An arginine that directly follows a cysteine in a proline-containing loop is the most distinctive residue of this site on the zinc-ribbon domain-containing protein from Thiotrichales. The site also takes in several helices, and the binder designed against it was a nanobody of 116 residues. All structures and binding outcomes below are computational predictions, and none has been measured.

Target sequence: MQATSSSIKLAMPPCRSCNTERSNEQARFCSNCGASLETRSTYEEIINKDISVLSLTKDRISSIKNNSKIRNIKDILHDLSHKELRSIPQVGEYWAKRIFNLAEEYIS

Starting nanobody: EVQLVESGGGLVQAGGSLRLSCAASGSDSYIFFMGWYRQAPGKQRVVVASIIGKSNAYYSNSVKGRFTISRDNAKNTVYLQMNSLKPEDTAVYYCWLMNFDFSEYWGQGTQVTVSS

The predicted pose of the binder on its target:
Amino acid sequence: MQATSSSIKLAMPPCRSCNTERSNEQARFCSNCGASLETRSTYEEIINKDISVLSLTKDRISSIKNNSKIRNIKDILHDLSHKELRSIPQVGEYWAKRIFNLAEEYIS
Amino acid sequence: EVQLVESGGGLVQAGGSLRLSCAASGSDSYIFFMGWYRQAPGKQRVVVASIIGKSNAYYSNSVKGRFTISRDNAKNTVYLQMNSLKPEDTAVYYCWLMNFDFSEYWGQGTQVTVSS
């Protein structure tokens, strides 16, 4: 298998379990220890999860969907200024930061 | 387009500390991966530390316990706090980041020199 420098330093970090560099960006398993590796498609799947995966009440999730264009995790994270979140009824600065943090924790 | 501005490098005596900063400008997107690589003279560029999201940090074995990566989402800035510096830490330190469209960006590098 060619470890290609055109994949530009393998943007993804080495294996978290054994620190072995990835053979390529699409590697799903560590070549040394066999541990699962996060891939581009893994993160694409995660960020496209519906916001219902967050630890929020059903009513809060419905309110977000009814009062914004937010549908998935990526939508929350794109709201860097929290302006869209703060436009939702009952979501002030505290809750906007909390909802944003839940999305960040989910992808971490 | 996204531009990275590194700062905080310099000359420091062994045992000292430095804090590197890398501010991303021009990005409208959440920056998914942020991190630091370094290249010592005559060596290949290697990962030092990286962070996914808010708190999922990785450190190379040579810096664990001495270096801390962190980020400030409001400023799109990643930091590297480097403590207990050793001459072996002498290198050009490069910031890198990846946004949600998986575009990668690299800084021009900042020199860190640790004298004994």

Residues are numbered sequentially along each chain, without an antibody numbering scheme. In the starting model, CDR1 residue Y30 lay against target L77, L80, F100, E104 and I107. CDR2 reached target R16 and S108, while CDR3 met target A11, R40, E44, I47 and L77. Each design made one or more swaps in the nanobody and was compared with the template, meaning the best design up to that point.

## Design 1: E104S

Next to the starting nanobody, the E104S variant was predicted to bind better. The CDR3 glutamate had rested against target A11, whereas serine hydrogen-bonded to that residue's backbone. A short hydroxyl side chain probably suited the spot better than a long, charged one. This design became the template.

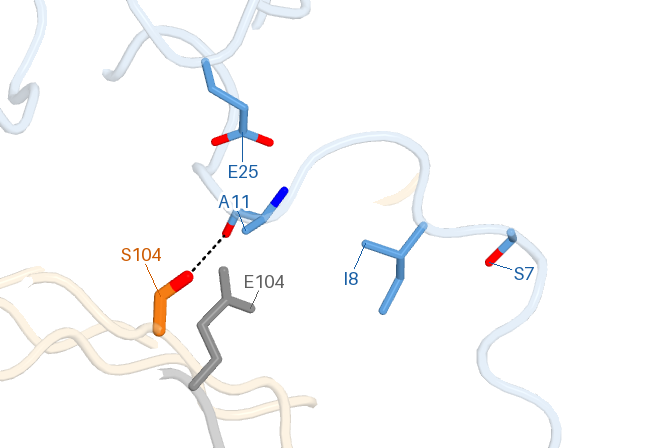
E104S near target S7, I8, A11 and E25, with the old side chain in gray, the new one in orange and target residues in blue. The close-ups each come from a single predicted structure, whose polar contacts are dashed; a bond that most other predictions lack is treated as absent in the text.

## Design 2: A57R/F100L

Introducing A57R/F100L raised predicted binding. In CDR3, leucine kept the phenylalanine's contacts with target I47, L77 and H78 but not K74. In CDR2, A57 had grazed target R16, and arginine found no stable partner. Binder D101 also lost its backbone hydrogen bond to target R40. These contacts did not explain the gain, and both swaps were carried forward without being separated.

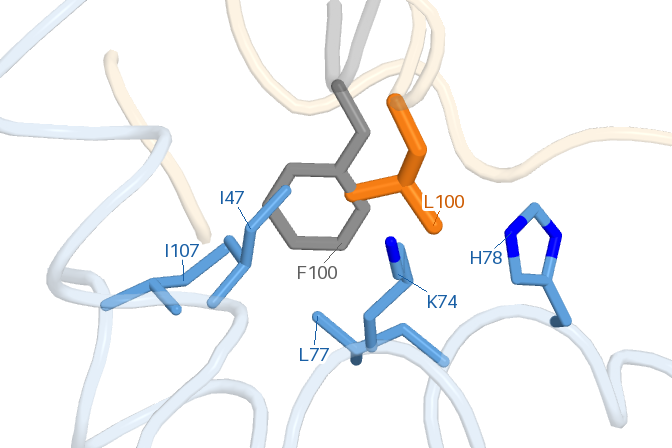
F100L with target I47, K74, L77, H78 and I107.

## Design 3: Y30T/F33L

Following Y30T/F33L, the nanobody was expected to bind more weakly. Y30 had spanned a largely hydrophobic patch and hydrogen-bonded to target E104. Threonine reached only target L77, bonding to its backbone, and L33 gave up the phenylalanine's contacts with target M12 and P13. The pose shifted, and binder S29 and F32 gained contacts with target H78 and I107, respectively. Removing either CDR1 ring could have caused the loss.

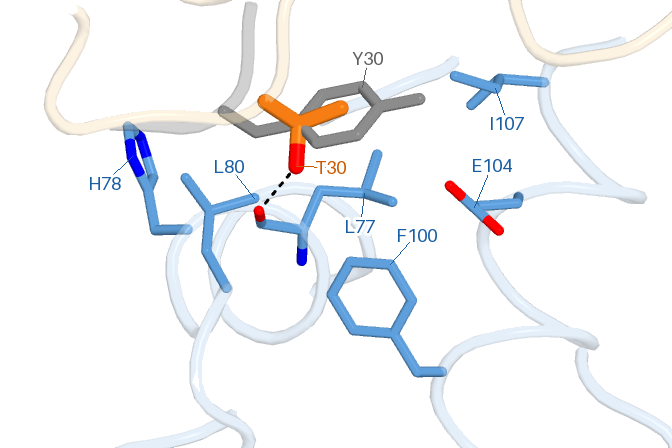
Y30T with target L77, H78, L80, F100, E104 and I107.

## Design 4: S50E

Following S50E, the complex showed improved predicted binding. Serine had only brushed target P13, but glutamate formed a salt bridge with target R16, the likely source of the gain. The pose also moved: binder F33 met target E38, V47 met P14 and S55 hydrogen-bonded to E105, while binder W106 left target I8. S50E joined the template.

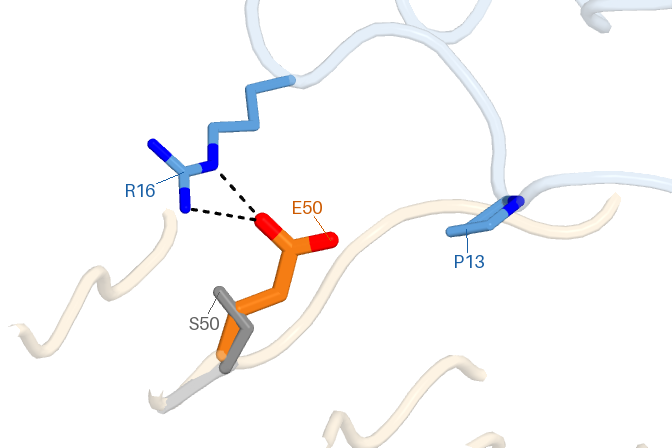
S50E with target P13 and R16, the old binder superimposed on the new pose.

## Design 5: F102L

Next to the template, the F102L variant bound equally well in the prediction. The CDR3 ring had covered target R40, Y43, E44 and I47. Leucine stayed against Y43 and E44, and its backbone hydrogen-bonded to R40. Binder F33 and M98 gained contact with target Y43, while binder S55 lost its bond to target E105. The ring appeared dispensable, but the swap was not kept at this stage.

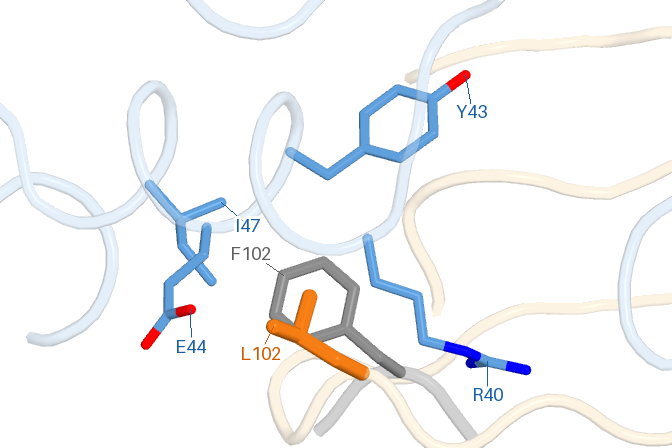
F102L with target R40, Y43, E44 and I47.

## Design 6: D28I/S29L

Introducing D28I/S29L left predicted binding intact. Both CDR1 positions lay at the rim, where I28 lost the aspartate's faint contact with target L80, and L29 skimmed target H78 and L80 as serine had. The added hydrophobic surface apparently found little to bury against, and the template was unchanged.

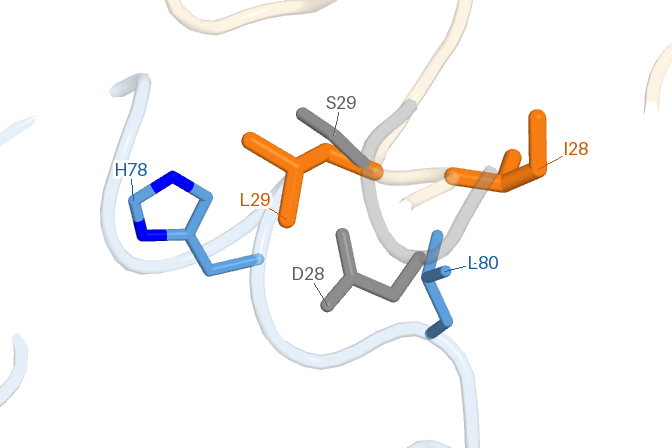
S29L and D28I with target H78 and L80.

## Design 7: N56D/D101G

Following N56D/D101G, the nanobody was predicted to bind more weakly. CDR2 residue N56 had rested against target S108, which aspartate hardly reached, and G101 in CDR3 lost a marginal contact with target R40. Binder I52 and S55 also parted from target E38 and E105, respectively. A new negative charge near the target's acidic C-terminal region or a looser CDR3 could have been responsible.

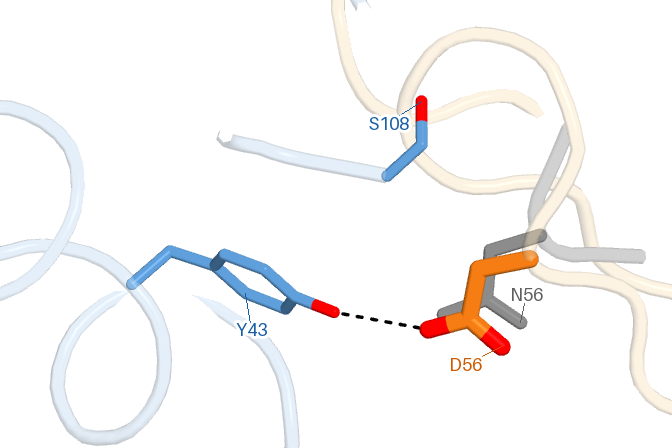
N56D with target Y43 and S108.

## Design 8: S103R

Following S103R, the modelled complex showed unchanged binding. The CDR3 serine had no lasting target contact, and arginine brought a positive charge close to target K9 with no evident penalty. The hydrogen bond to the target A11 backbone passed from binder W106 to S104. The swap was not retained.

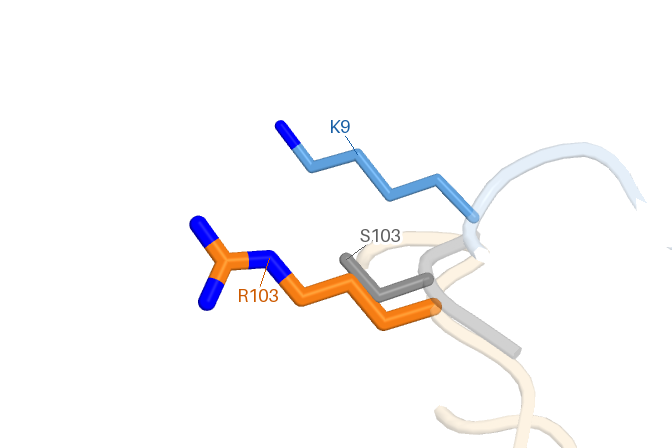
S103R with target K9.

## Design 9: Y58E

Next to the template, the Y58E variant was predicted to bind equally well. The CDR2 tyrosine had lain along target R16 and hydrogen-bonded to its backbone. Glutamate kept the contact but formed neither that bond nor a salt bridge. Placing another acid near this arginine thus seemed insufficient for a gain, and Y58 stayed.

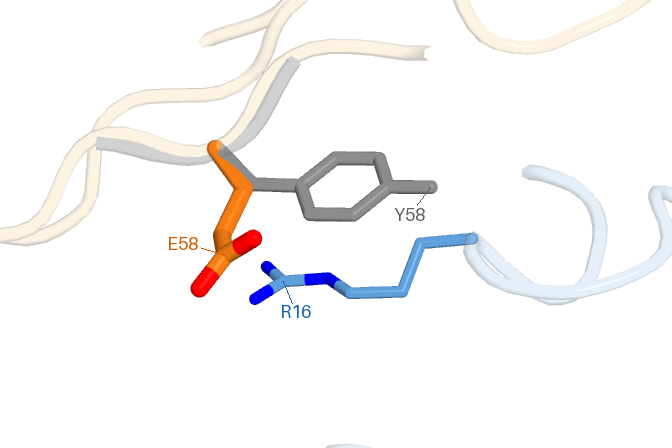
Y58E with target R16.

## Design 10: D28I/K54G

Introducing D28I/K54G left computed binding about the same. Position 28 remained at the fringe of target L80. Glycine in CDR2 gave up the lysine's hydrogen bond to target N101 and its contacts with E104 and E105, but kept the backbone bond to S108. The lysine side chain seemed to add little net benefit. Neither swap was kept.

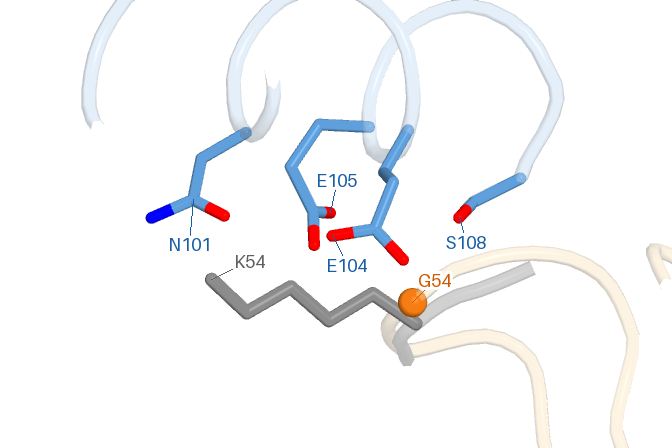
K54G with target N101, E104, E105 and S108.

## Design 11: K54V/F102L

Following K54V/F102L, the nanobody was expected to bind more strongly. Valine lost the bond to target N101 but still lay against E104 and E105 and kept the backbone bond to S108. L102 contacted target Y43, E44 and I47, with a backbone bond to R40. Binder S104 gained hydrogen bonds to target R40 and the A11 backbone, while F33 left target E38.

F102L alone had been neutral on the same template, so the gain probably depended on the compact valine, either by itself or together with the leucine. Both swaps entered the template.

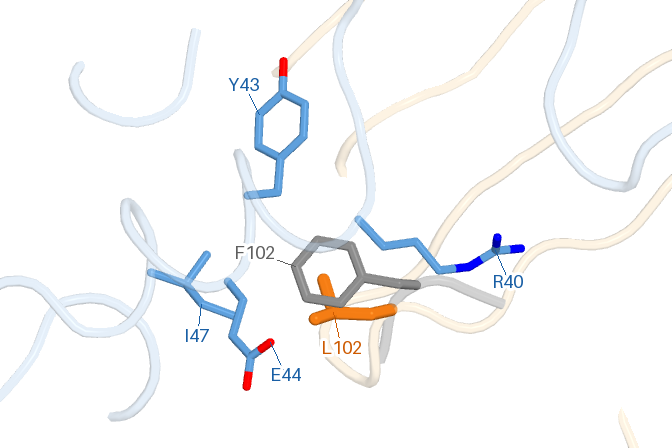
F102L with target R40, Y43, E44 and I47.

## Design 12: F33R

Following F33R, the complex showed unchanged predicted binding. Arginine preserved this CDR1 position's contact with target Y43, and added a hydrogen bond to it and a salt bridge to target E38. It also approached the positively charged target R16 and R22, which may have offset those additions. F33 was retained.

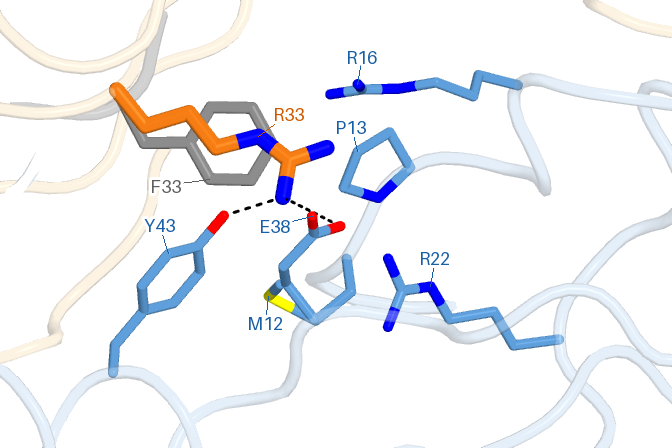
F33R with target M12, P13, R16, R22, E38 and Y43.

## Design 13: G53L/M98I

Next to the template, the G53L/M98I variant was predicted to bind far worse. The CDR2 glycine had sat just at the surface of target E104, I107 and S108. Leucine pressed against I107, while binder V54 and S55 lost their hydrogen bonds to target S108 and E105, respectively. In CDR3, isoleucine lost the methionine's contacts with target M12 and R40. Crowding at position 53 and shorter reach at position 98 were both plausible causes, and both swaps were dropped.

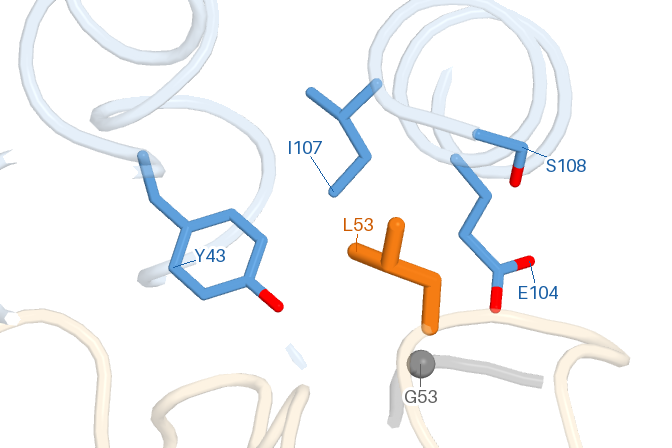
G53L with target Y43, E104, I107 and S108.

## Design 14: Y30T/G53L

Introducing Y30T/G53L lowered predicted binding. Threonine contacted target H78 and L80, hydrogen-bonding to H78, and L53 met target L77, E104 and I107, partly covering the surface the tyrosine had left. Binder V54 and S55 formed new hydrogen bonds to target E104, but V54 again lost its backbone bond to S108. The rearranged contacts apparently fell short of those they replaced.

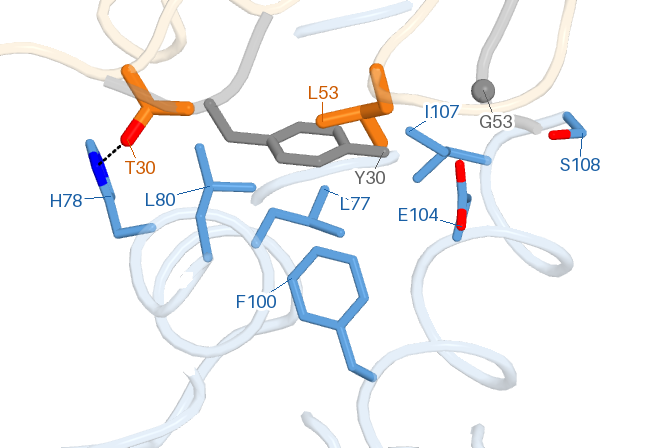
Y30T and G53L with target L77, H78, L80, F100, E104, I107 and S108.

## Design 15: Y30T/F32L

Following Y30T/F32L, the nanobody was predicted to bind as strongly as before. Threonine touched only target L77 and hydrogen-bonded to its backbone. L32 kept the phenylalanine's contact with target Y43 and exchanged I107 for I47. This CDR1 arrangement may have compensated for the missing tyrosine, although the contacts did not clearly show how. The template was unchanged.

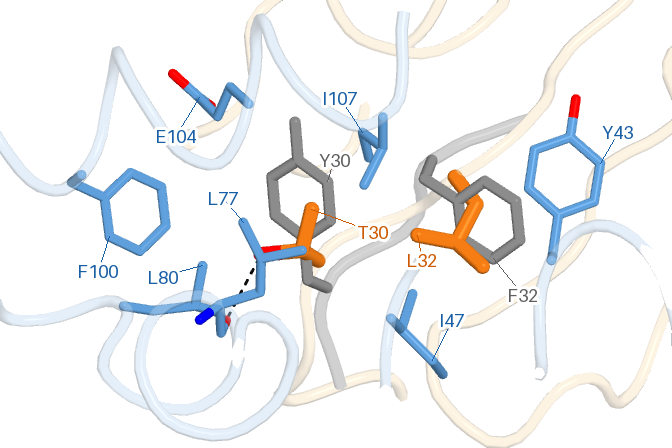
Y30T and F32L with target Y43, I47, L77, L80, F100, E104 and I107.

## Design 16: I52N

Following I52N, the modelled complex showed impaired binding. The backbone of I52 in CDR2 had hydrogen-bonded to target S108, whereas asparagine made only glancing contacts with Y43, I107 and S108. Binder V54 also left target E105, though Y30 gained I107. Isoleucine may have helped seat the loop in this template, and it was retained.

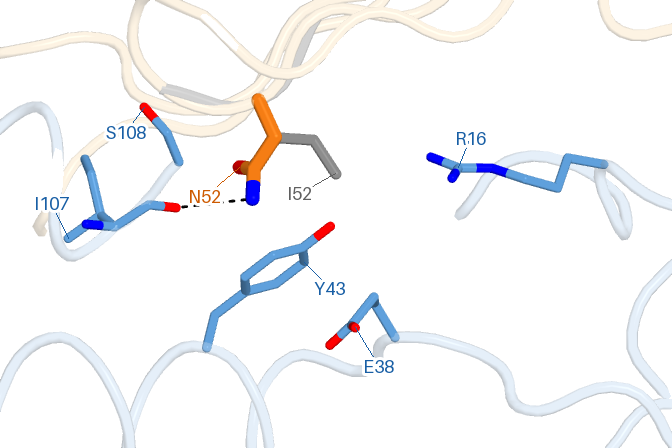
I52N with target R16, E38, Y43, I107 and S108.

## Design 17: Y30T

Next to the template, the Y30T variant was predicted to bind far worse. Threonine only grazed target L80, losing the tyrosine's contacts with L77 and F100 and its hydrogen bond to E104. Binder V47 also left target P14, and V54 and S55 left E105. Without an accompanying swap, the short side chain seemed unable to hold this patch, and the loosening spread across the interface.

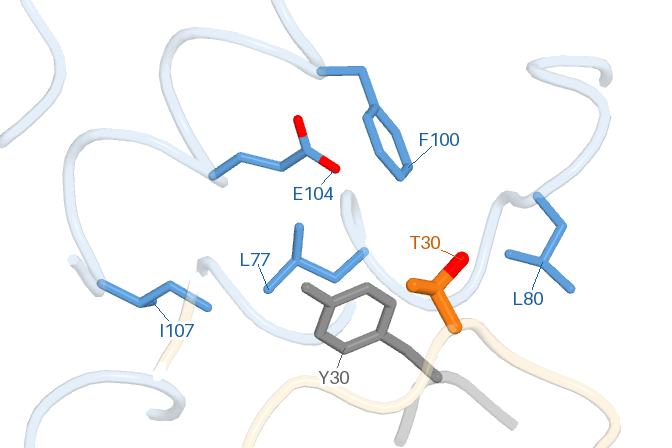
Y30T with target L77, L80, F100, E104 and I107.

## Design 18: F33R/I52N

Introducing F33R/I52N left predicted binding intact. R33 stayed against target Y43, formed a salt bridge with E38 and hydrogen-bonded to the I107 backbone. N52 lay against target S108 and this time kept the backbone bond. Arginine thus appeared to offset the cost of I52N alone, but the pair offered no gain and was not kept.

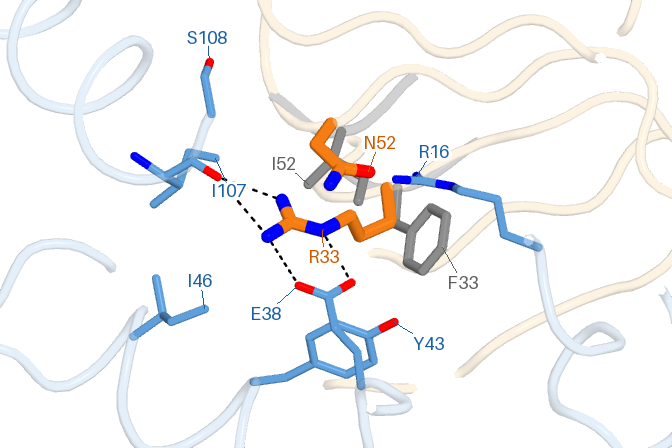
I52N and F33R with target R16, E38, Y43, I46, I107 and S108.

## Design 19: Y30S

Following Y30S, the nanobody was expected to bind more weakly. Serine made only faint contact with target L77 and L80 and reached neither F100 nor E104. As with threonine alone, a hydroxyl without the ring's reach and surface seemed a poor substitute for tyrosine.

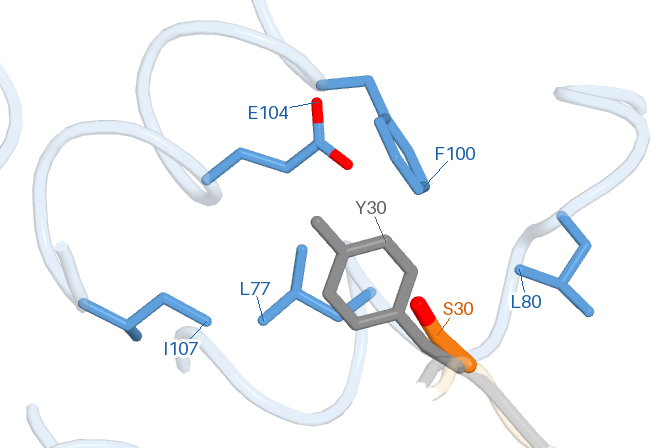
Y30S with target L77, L80, F100, E104 and I107.

## Final design and target preferences

Design 11 was the best overall, carrying S50E/K54V/A57R/F100L/F102L/E104S. It was predicted to bind far better than the starting nanobody, with moderate confidence in the modelled interface.

Final nanobody: EVQLVESGGGLVQAGGSLRLSCAASGSDSYIFFMGWYRQAPGKQRVVVAEIIGVSNRYYSNSVKGRFTISRDNAKNTVYLQMNSLKPEDTAVYYCWLMNLDLSSYWGQGTQVTVSS

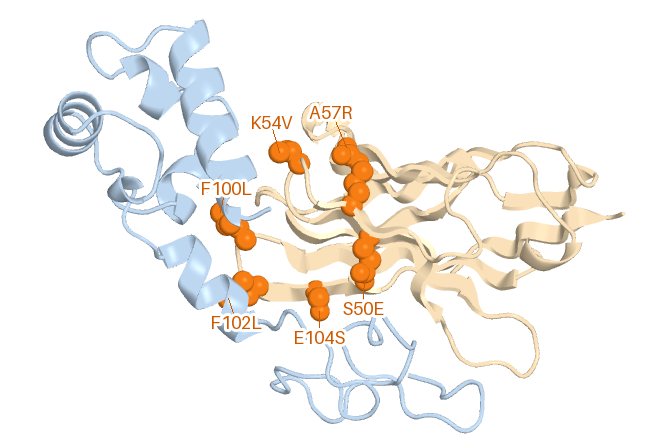
The whole final complex, with the target in pale blue, the binder in pale orange and side chains that differ from the start as orange spheres.

The predictions favored tyrosine at binder position 30, covering target L77, L80 and F100 while hydrogen-bonding to target E104. On the target's loop side, they favored glutamate at binder position 50 to pair with R16, and serine at binder position 104 to bond with the A11 backbone. Leucines at binder positions 100 and 102 suited the helical surface around target Y43, I47 and L77, although neither improved predicted binding in a single swap. In CDR2, the preferred arrangement was I52, G53, a compact V54 and N56, with backbone hydrogen bonds to target S108.

The predictions argued against small polar residues at binder position 30, which were tolerated only as Y30T/F32L, and against I52N without F33R. G53L, M98I, F33L, N56D and D101G appeared only in unfavorable pairs, so their individual costs remained uncertain. Extra hydrophobic bulk at binder positions 28 and 29, and new charges at 33, 58 and 103, brought no predicted benefit.